Researcher: The target is a virion structural protein from an unclassified Caudoviricetes virus, possibly a single domain of it: MATKINRGVMYSGTHGNDATAVGIHAGGCASGDIIEFGKLPPGVGIKRVVVGTDRANASAAAEVAIIKDDGSKVVLLTGADINNKMTSADLMLNDVGFDQPLLQVTVSGGAVSASSKLAVYVEYVTLGTK

The starting design is a 94-residue minibinder: GIKEMVEEIKRQSGYEVKKVSLDEFKKEIKKGNPGILVKRFDDPYDYELGIVMNNENGFLMPMGKEAKDDKDGLIKESDLDKYKDRDFIIIKDQ

Where do they meet?

Modeller: All the structures and binding effects here are computed predictions, with no laboratory measurement behind them. The site consists of target strands and adjoining loops. The binder's third strand lays L49, I51 and M53 across a surface that includes the target's T20, V22, M86, A119 and Y121. Its fourth strand reaches the target's V50 and D54, its first helix covers V9 and Y11, and its loops meet polar target residues such as H15, D18 and N84.

Researcher: With that design as the parent, does P44Y raise binding?

Modeller: It doesn't; predicted binding is flat. In the parent, the backbone of loop residue P44 hydrogen-bonds to the target's H15. Tyrosine finds no lasting partner, which suggests that this bond is dispensable. The parent stays.

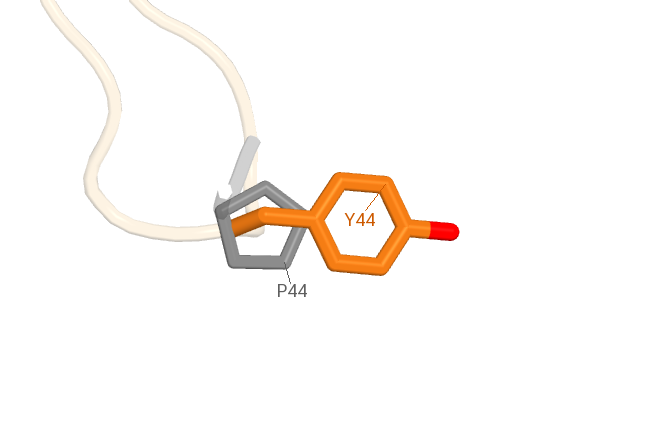
P44Y, with the old binder laid onto the new pose, the old side chain gray and the new one orange; target residues, blue in close-ups, are too distant to appear here. Throughout, dashed lines are the polar contacts of just the one model drawn; the discussion ignores those that don't recur across predictions.

Researcher: Does L60M make the binder stick better?

Modeller: No, modelled binding stays roughly where it was. Leucine on the fourth strand rests against the target's D54. Methionine, similarly hydrophobic but more flexible, keeps that contact and also reaches K85, to no clear benefit. L60 stays.

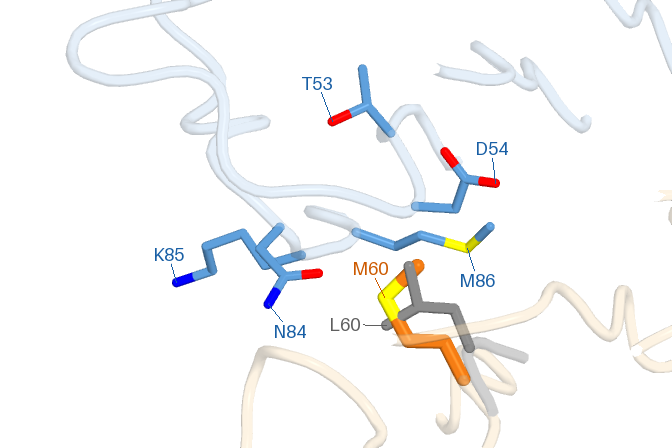
L60M beside the target's T53, D54, N84, K85 and M86.

Researcher: Does E56K compromise recognition of the target?

Modeller: No, predicted recognition is unaffected. This loop glutamate only grazes the target's N84, and lysine makes no stable contact, so the charge reversal probably has little to act on. The change is not kept.

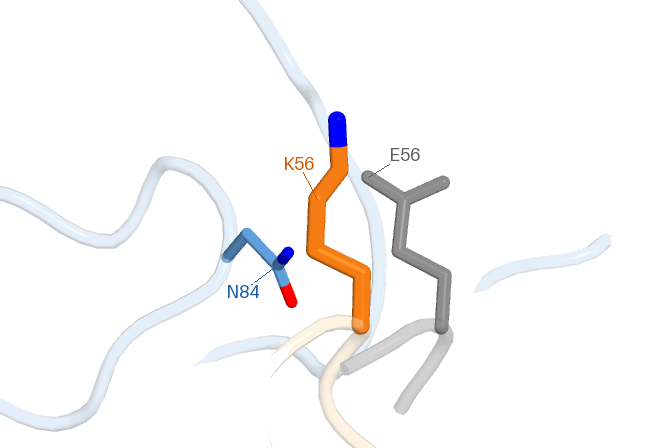
E56K near the target's N84.

Researcher: I'm considering ordering D46E/G73Y. Does it bind better or worse than the parent?

Modeller: Better; predicted binding improves. Loop residue G73 hardly reaches the target's M86, whereas tyrosine lies against V50, M86 and S88 and hydrogen-bonds to R48 and S88. A ring with a hydroxyl suits such a mixed hydrophobic and polar patch. In another loop, the binder's D46 sits near the like-charged target D18, while E46 just brushes the target's T14. Both new packing and relieved repulsion could help, and this variant cannot separate them. It becomes the parent.

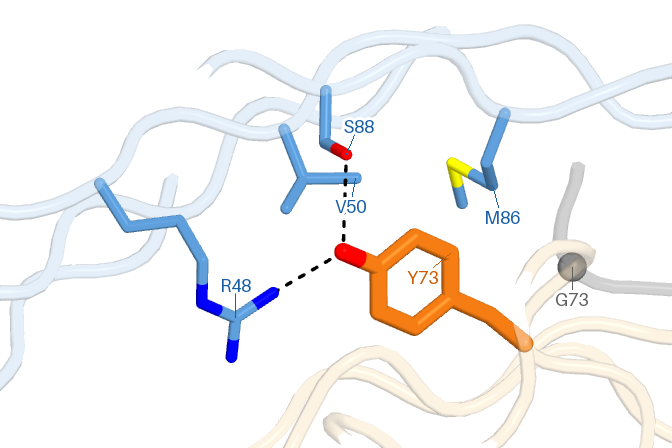
G73Y with the target's R48, V50, M86 and S88.

Researcher: Is E46Q neutral as far as binding goes?

Modeller: Yes, it is predicted to be neutral. Glutamine trades a glancing contact with the target's T14 for packing against H15. A negative charge seems unnecessary here, but removing it gains nothing, so E46 remains.

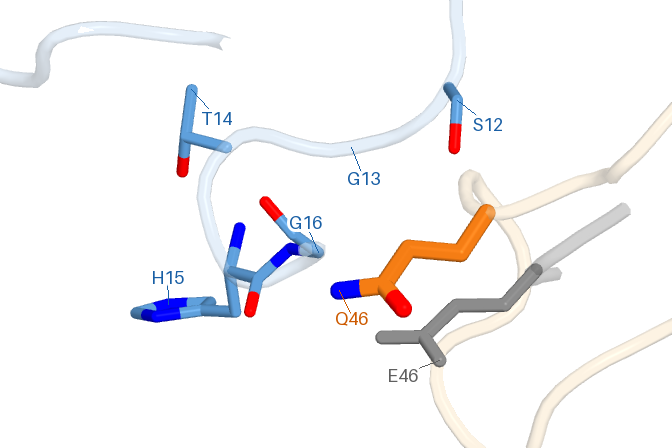
E46Q alongside target residues S12 through G16.

Researcher: Does M61F tighten or loosen the modelled complex?

Modeller: It tightens the modelled complex. Neither side chain at this fourth-strand position holds a contact with the target, so direct contacts don't explain the gain. Elsewhere, the binder's Y15 and N55 gain hydrogen bonds to the target backbone at A26 and N84, and its E48 meets the target's H15, while its L60 and Y73 lose some packing. Phenylalanine may adjust how the binder itself packs. M61F joins the parent.

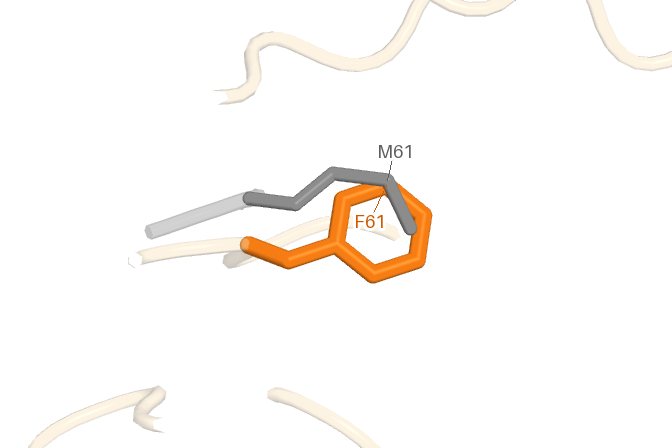
M61F, with no target residue near enough to show.

Researcher: Does F41S raise binding?

Modeller: It doesn't; it lowers predicted binding. The loop's F41 rests against the target's H15, and little serine loses that contact. The binder's E46 and Y47 also lose hydrogen bonds to the target backbone at G16 and T14, so the ring may steady this whole edge. F41 stays.

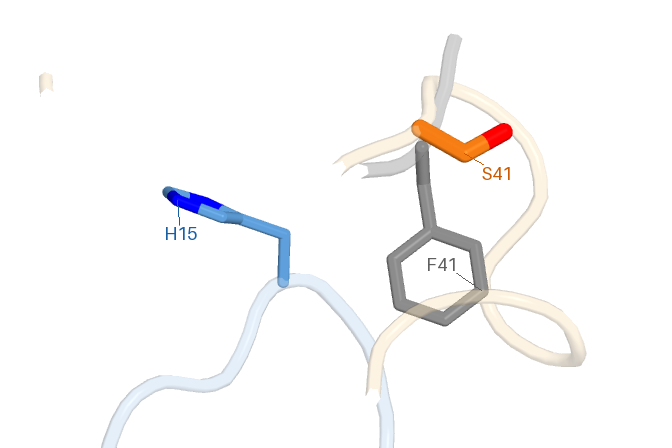
F41S near the target's H15.

Researcher: Does D93G help the binder stick?

Modeller: No, it makes computed binding worse. D93, in the binder's tail, lies against the target's A26 and K117, which glycine only skims. Losing an acidic side chain beside a lysine, and making the tail more flexible, could both contribute. The parent keeps D93.

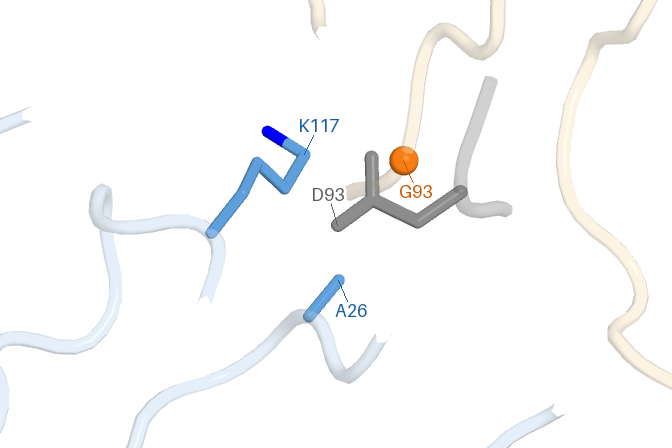
D93G with the target's A26 and K117.

Researcher: Does F41I compromise recognition?

Modeller: Yes, predicted recognition suffers. Isoleucine still touches the target's H15, but the binder's E46 loses its hydrogen bond to the target's G16, and its E48 and L49 give up contacts too. Hydrophobic contact alone seems insufficient; a flat ring may fit histidine better. The change is dropped.

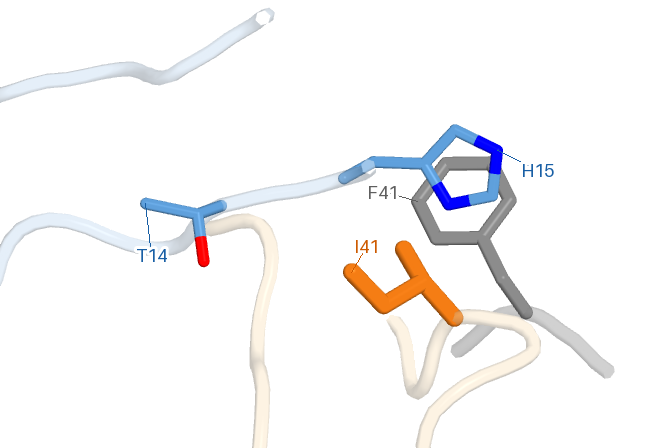
F41I beside the target's T14 and H15.

Researcher: Would F41V bind better or worse than the parent?

Modeller: Worse; predicted binding drops. Valine holds no contact with the target's H15, and the binder's Y47 and E48 come away from the target's G13 and H15. This fits a need for phenylalanine's reach and shape, and the parent is unchanged.

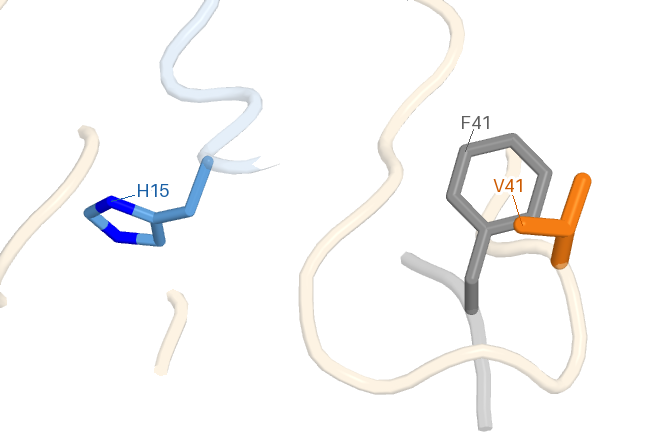
F41V near the target's H15.

Researcher: Is N55Q a neutral change?

Modeller: No, it is predicted to be detrimental. Loop residue N55 hydrogen-bonds to the backbone of the target's N84. Glutamine keeps that bond and adds packing and a hydrogen bond to N84's side chain. However, the binder's Y47 and E48 lose their contacts with the target's G13 and H15. The longer side chain may shift the binder's seating, since the local contacts don't explain the decline. N55 stays.

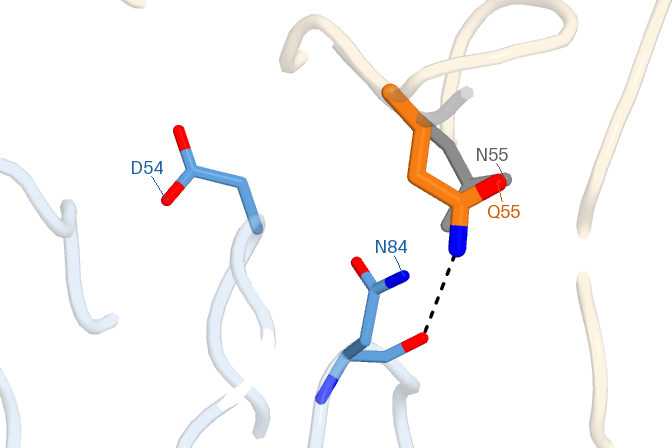
N55Q with the target's D54 and N84.

Researcher: Does E46D/P62L tighten or loosen the complex?

Modeller: Neither; modelled binding is about the same. On the fourth strand, leucine covers the target's V50, M86 and Y121 as proline does, but loses a backbone hydrogen bond to R48. The shorter D46 loses its bond to the target's G16 and only grazes T14 and H15. Gains elsewhere, including a backbone hydrogen bond from the binder's G64 to the target's Y121, may compensate. Neither change is kept.

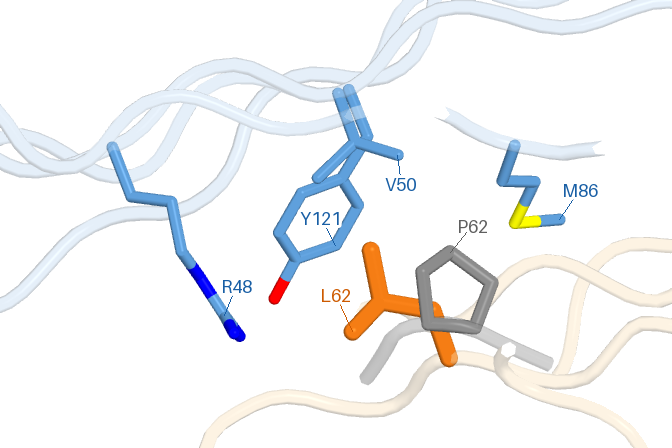
P62L among the target's R48, V50, M86 and Y121.

Researcher: Say whether F41E raises binding.

Modeller: It doesn't; computed binding falls. Glutamate fails to replace the ring's contact with the target's H15, and the binder's E46 loses its hold on the target's H15 and G16. As with serine, isoleucine and valine, the missing aromatic face is a plausible cause. F41 remains.

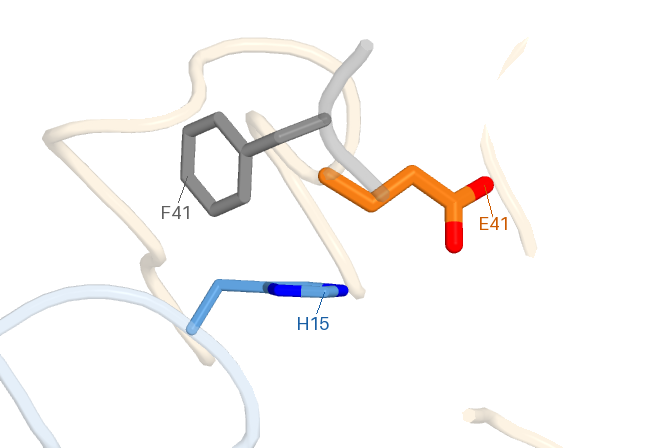
F41E near the target's H15.

Researcher: Does P62A make the binder stick better?

Modeller: Yes, it improves predicted binding greatly. Alanine still touches the target's V50 and Y121, though it gives up M86 and the backbone bond to R48. Meanwhile the binder's L49 gains the target's G13, its M53 gains G52, and its N54 backbone hydrogen-bonds to N84, with a few other contacts lost. A small residue free of proline's ring may let the strands settle more closely. Leucine brings no such gain, albeit alongside E46D, so size probably matters. P62A joins the parent.

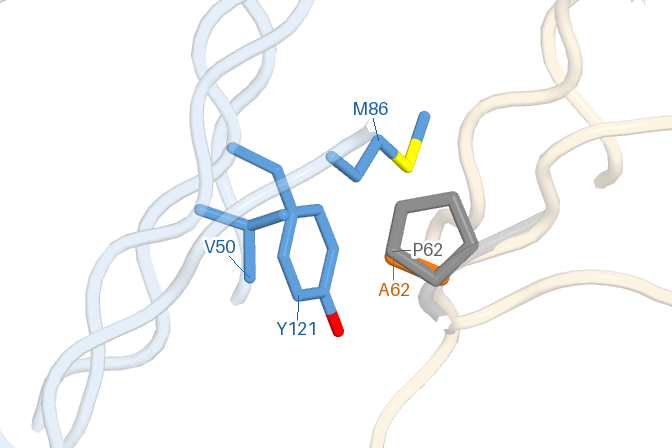
P62A with the target's V50, M86 and Y121.

Researcher: Does L60I compromise recognition?

Modeller: Yes, predicted recognition is severely compromised. In this parent, L60 lies against the target's K85 and M86, while isoleucine meets D54 and M86. The binder's I51 also loses the target's M86, its M53 loses G52, and its Y15 loses packing on A26. Branching next to the backbone may disturb this cluster. That would fit the tolerance of unbranched methionine, although in an earlier parent. L60 stays.

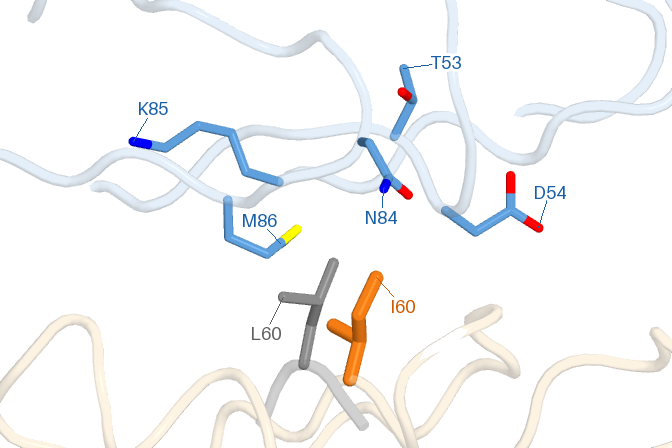
L60I beside the target's T53, D54, N84, K85 and M86.

Researcher: If I order M53N, should I expect better or worse binding?

Modeller: Far worse; predicted binding drops sharply. From the third strand, M53 spans the target's G52, T53, D54, M86 and A119. The variant cannot be placed reliably on the target, so its contacts are unknown. A short, polar asparagine presumably cannot fill the space that methionine occupies. The parent keeps M53.

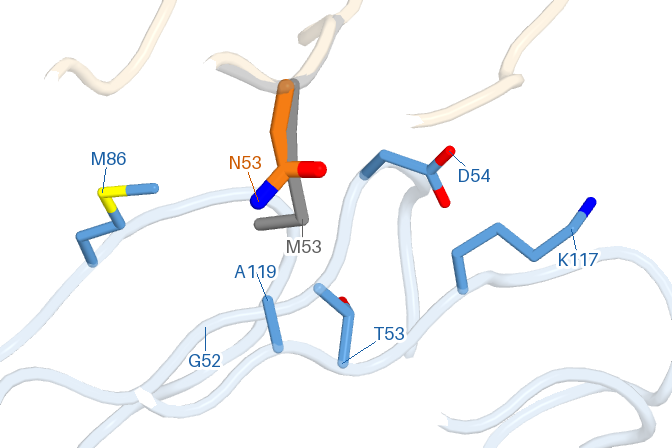
M53N laid onto the parent's pose, with the target's G52, T53, D54, M86, K117 and A119.

Researcher: Is Y15R/P34S neutral for binding?

Modeller: No, it is detrimental in the model. The binder's Y15 both packs against and hydrogen-bonds to the target's R7 and A26. Arginine merely brushes A26 and may be repelled by R7. In another binder loop, P34 touches the target's I24 and K117, while serine retains only I24. Either change could be responsible, and neither is kept.

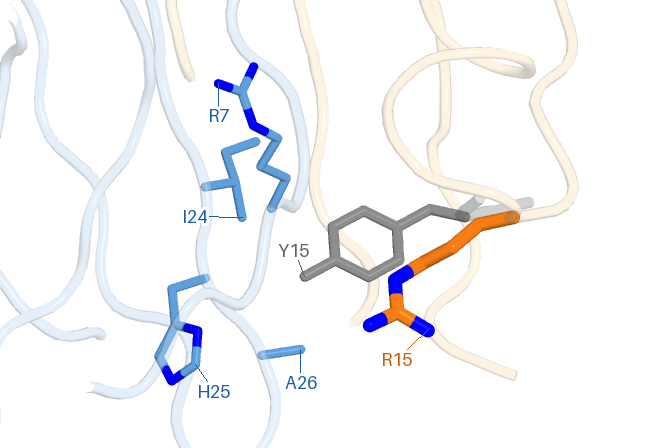
Y15R with the target's R7, I24, H25 and A26.

Researcher: Does K65E tighten or loosen the complex?

Modeller: Neither; the modelled complex is about as tight as before. The loop's K65 forms a salt bridge with the target's D18, and glutamate has no lasting partner. The bridge apparently contributes little, perhaps because water competes for both charges. The parent stays.

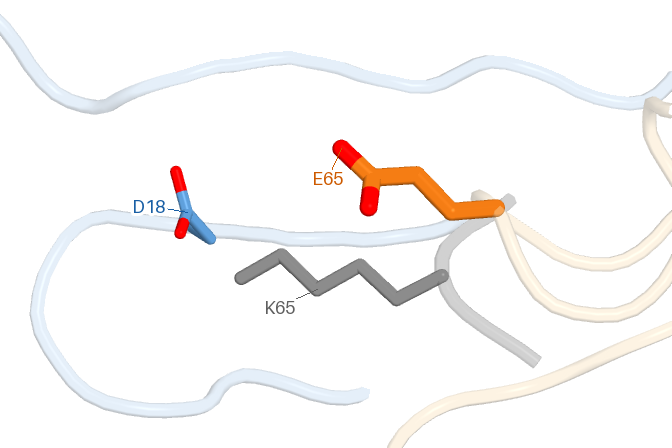
K65E near the target's D18.

Researcher: Which design is best overall?

Modeller: The D46E/M61F/P62A/G73Y variant, which is predicted to bind far better than the start and has a confidently modelled interface: GIKEMVEEIKRQSGYEVKKVSLDEFKKEIKKGNPGILVKRFDDPYEYELGIVMNNENGFLFAMGKEAKDDKDYLIKESDLDKYKDRDFIIIKDQ

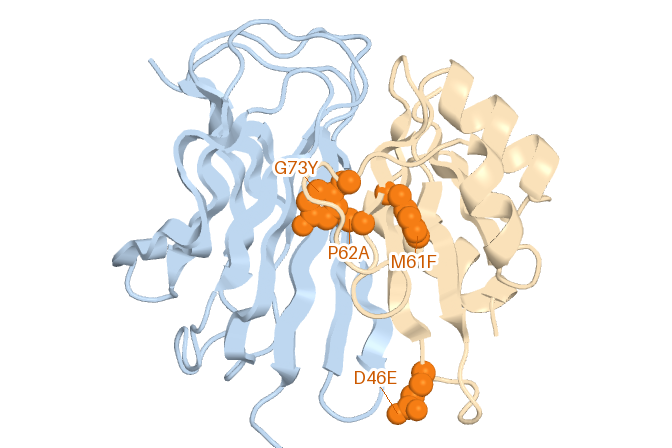
The whole final complex, with the target pale blue, the binder pale orange and the side chains of D46E/M61F/P62A/G73Y as orange spheres.

Researcher: What does this target want from a binder?

Modeller: The predictions favor a closely fitted hydrophobic center. The binder's L49 and I51 cover the target's strands around V22, and its long, nonpolar M53 reaches G52, M86 and A119. On the binder's fourth strand, they favor leucine at 60, phenylalanine at 61, which appears to act indirectly, and a small alanine at 62 against the target's V50 and Y121.

Around that center, they favor an aromatic F41 against the target's H15, a short amide at 55 beside the target's N84, and D93, which forms a salt bridge with the target's K117 in the final design. Binder tyrosines combine packing with hydrogen bonds, Y73 at the target's R48 and S88 and Y15 at R7 and A26, though the evidence for each comes from paired changes.

The predictions argue against serine, isoleucine, valine or glutamate at binder position 41, glutamine at 55, glycine at 93 and the Y15R/P34S pair, and most strongly against asparagine at 53 or isoleucine at 60. Binder positions 44, 46, 56 and 65 tolerate the changes tried. Overall, predicted binding responds more to side-chain shape than to the charge reversals at 56 and 65, and an added contact needs weighing against what the rest of the interface loses.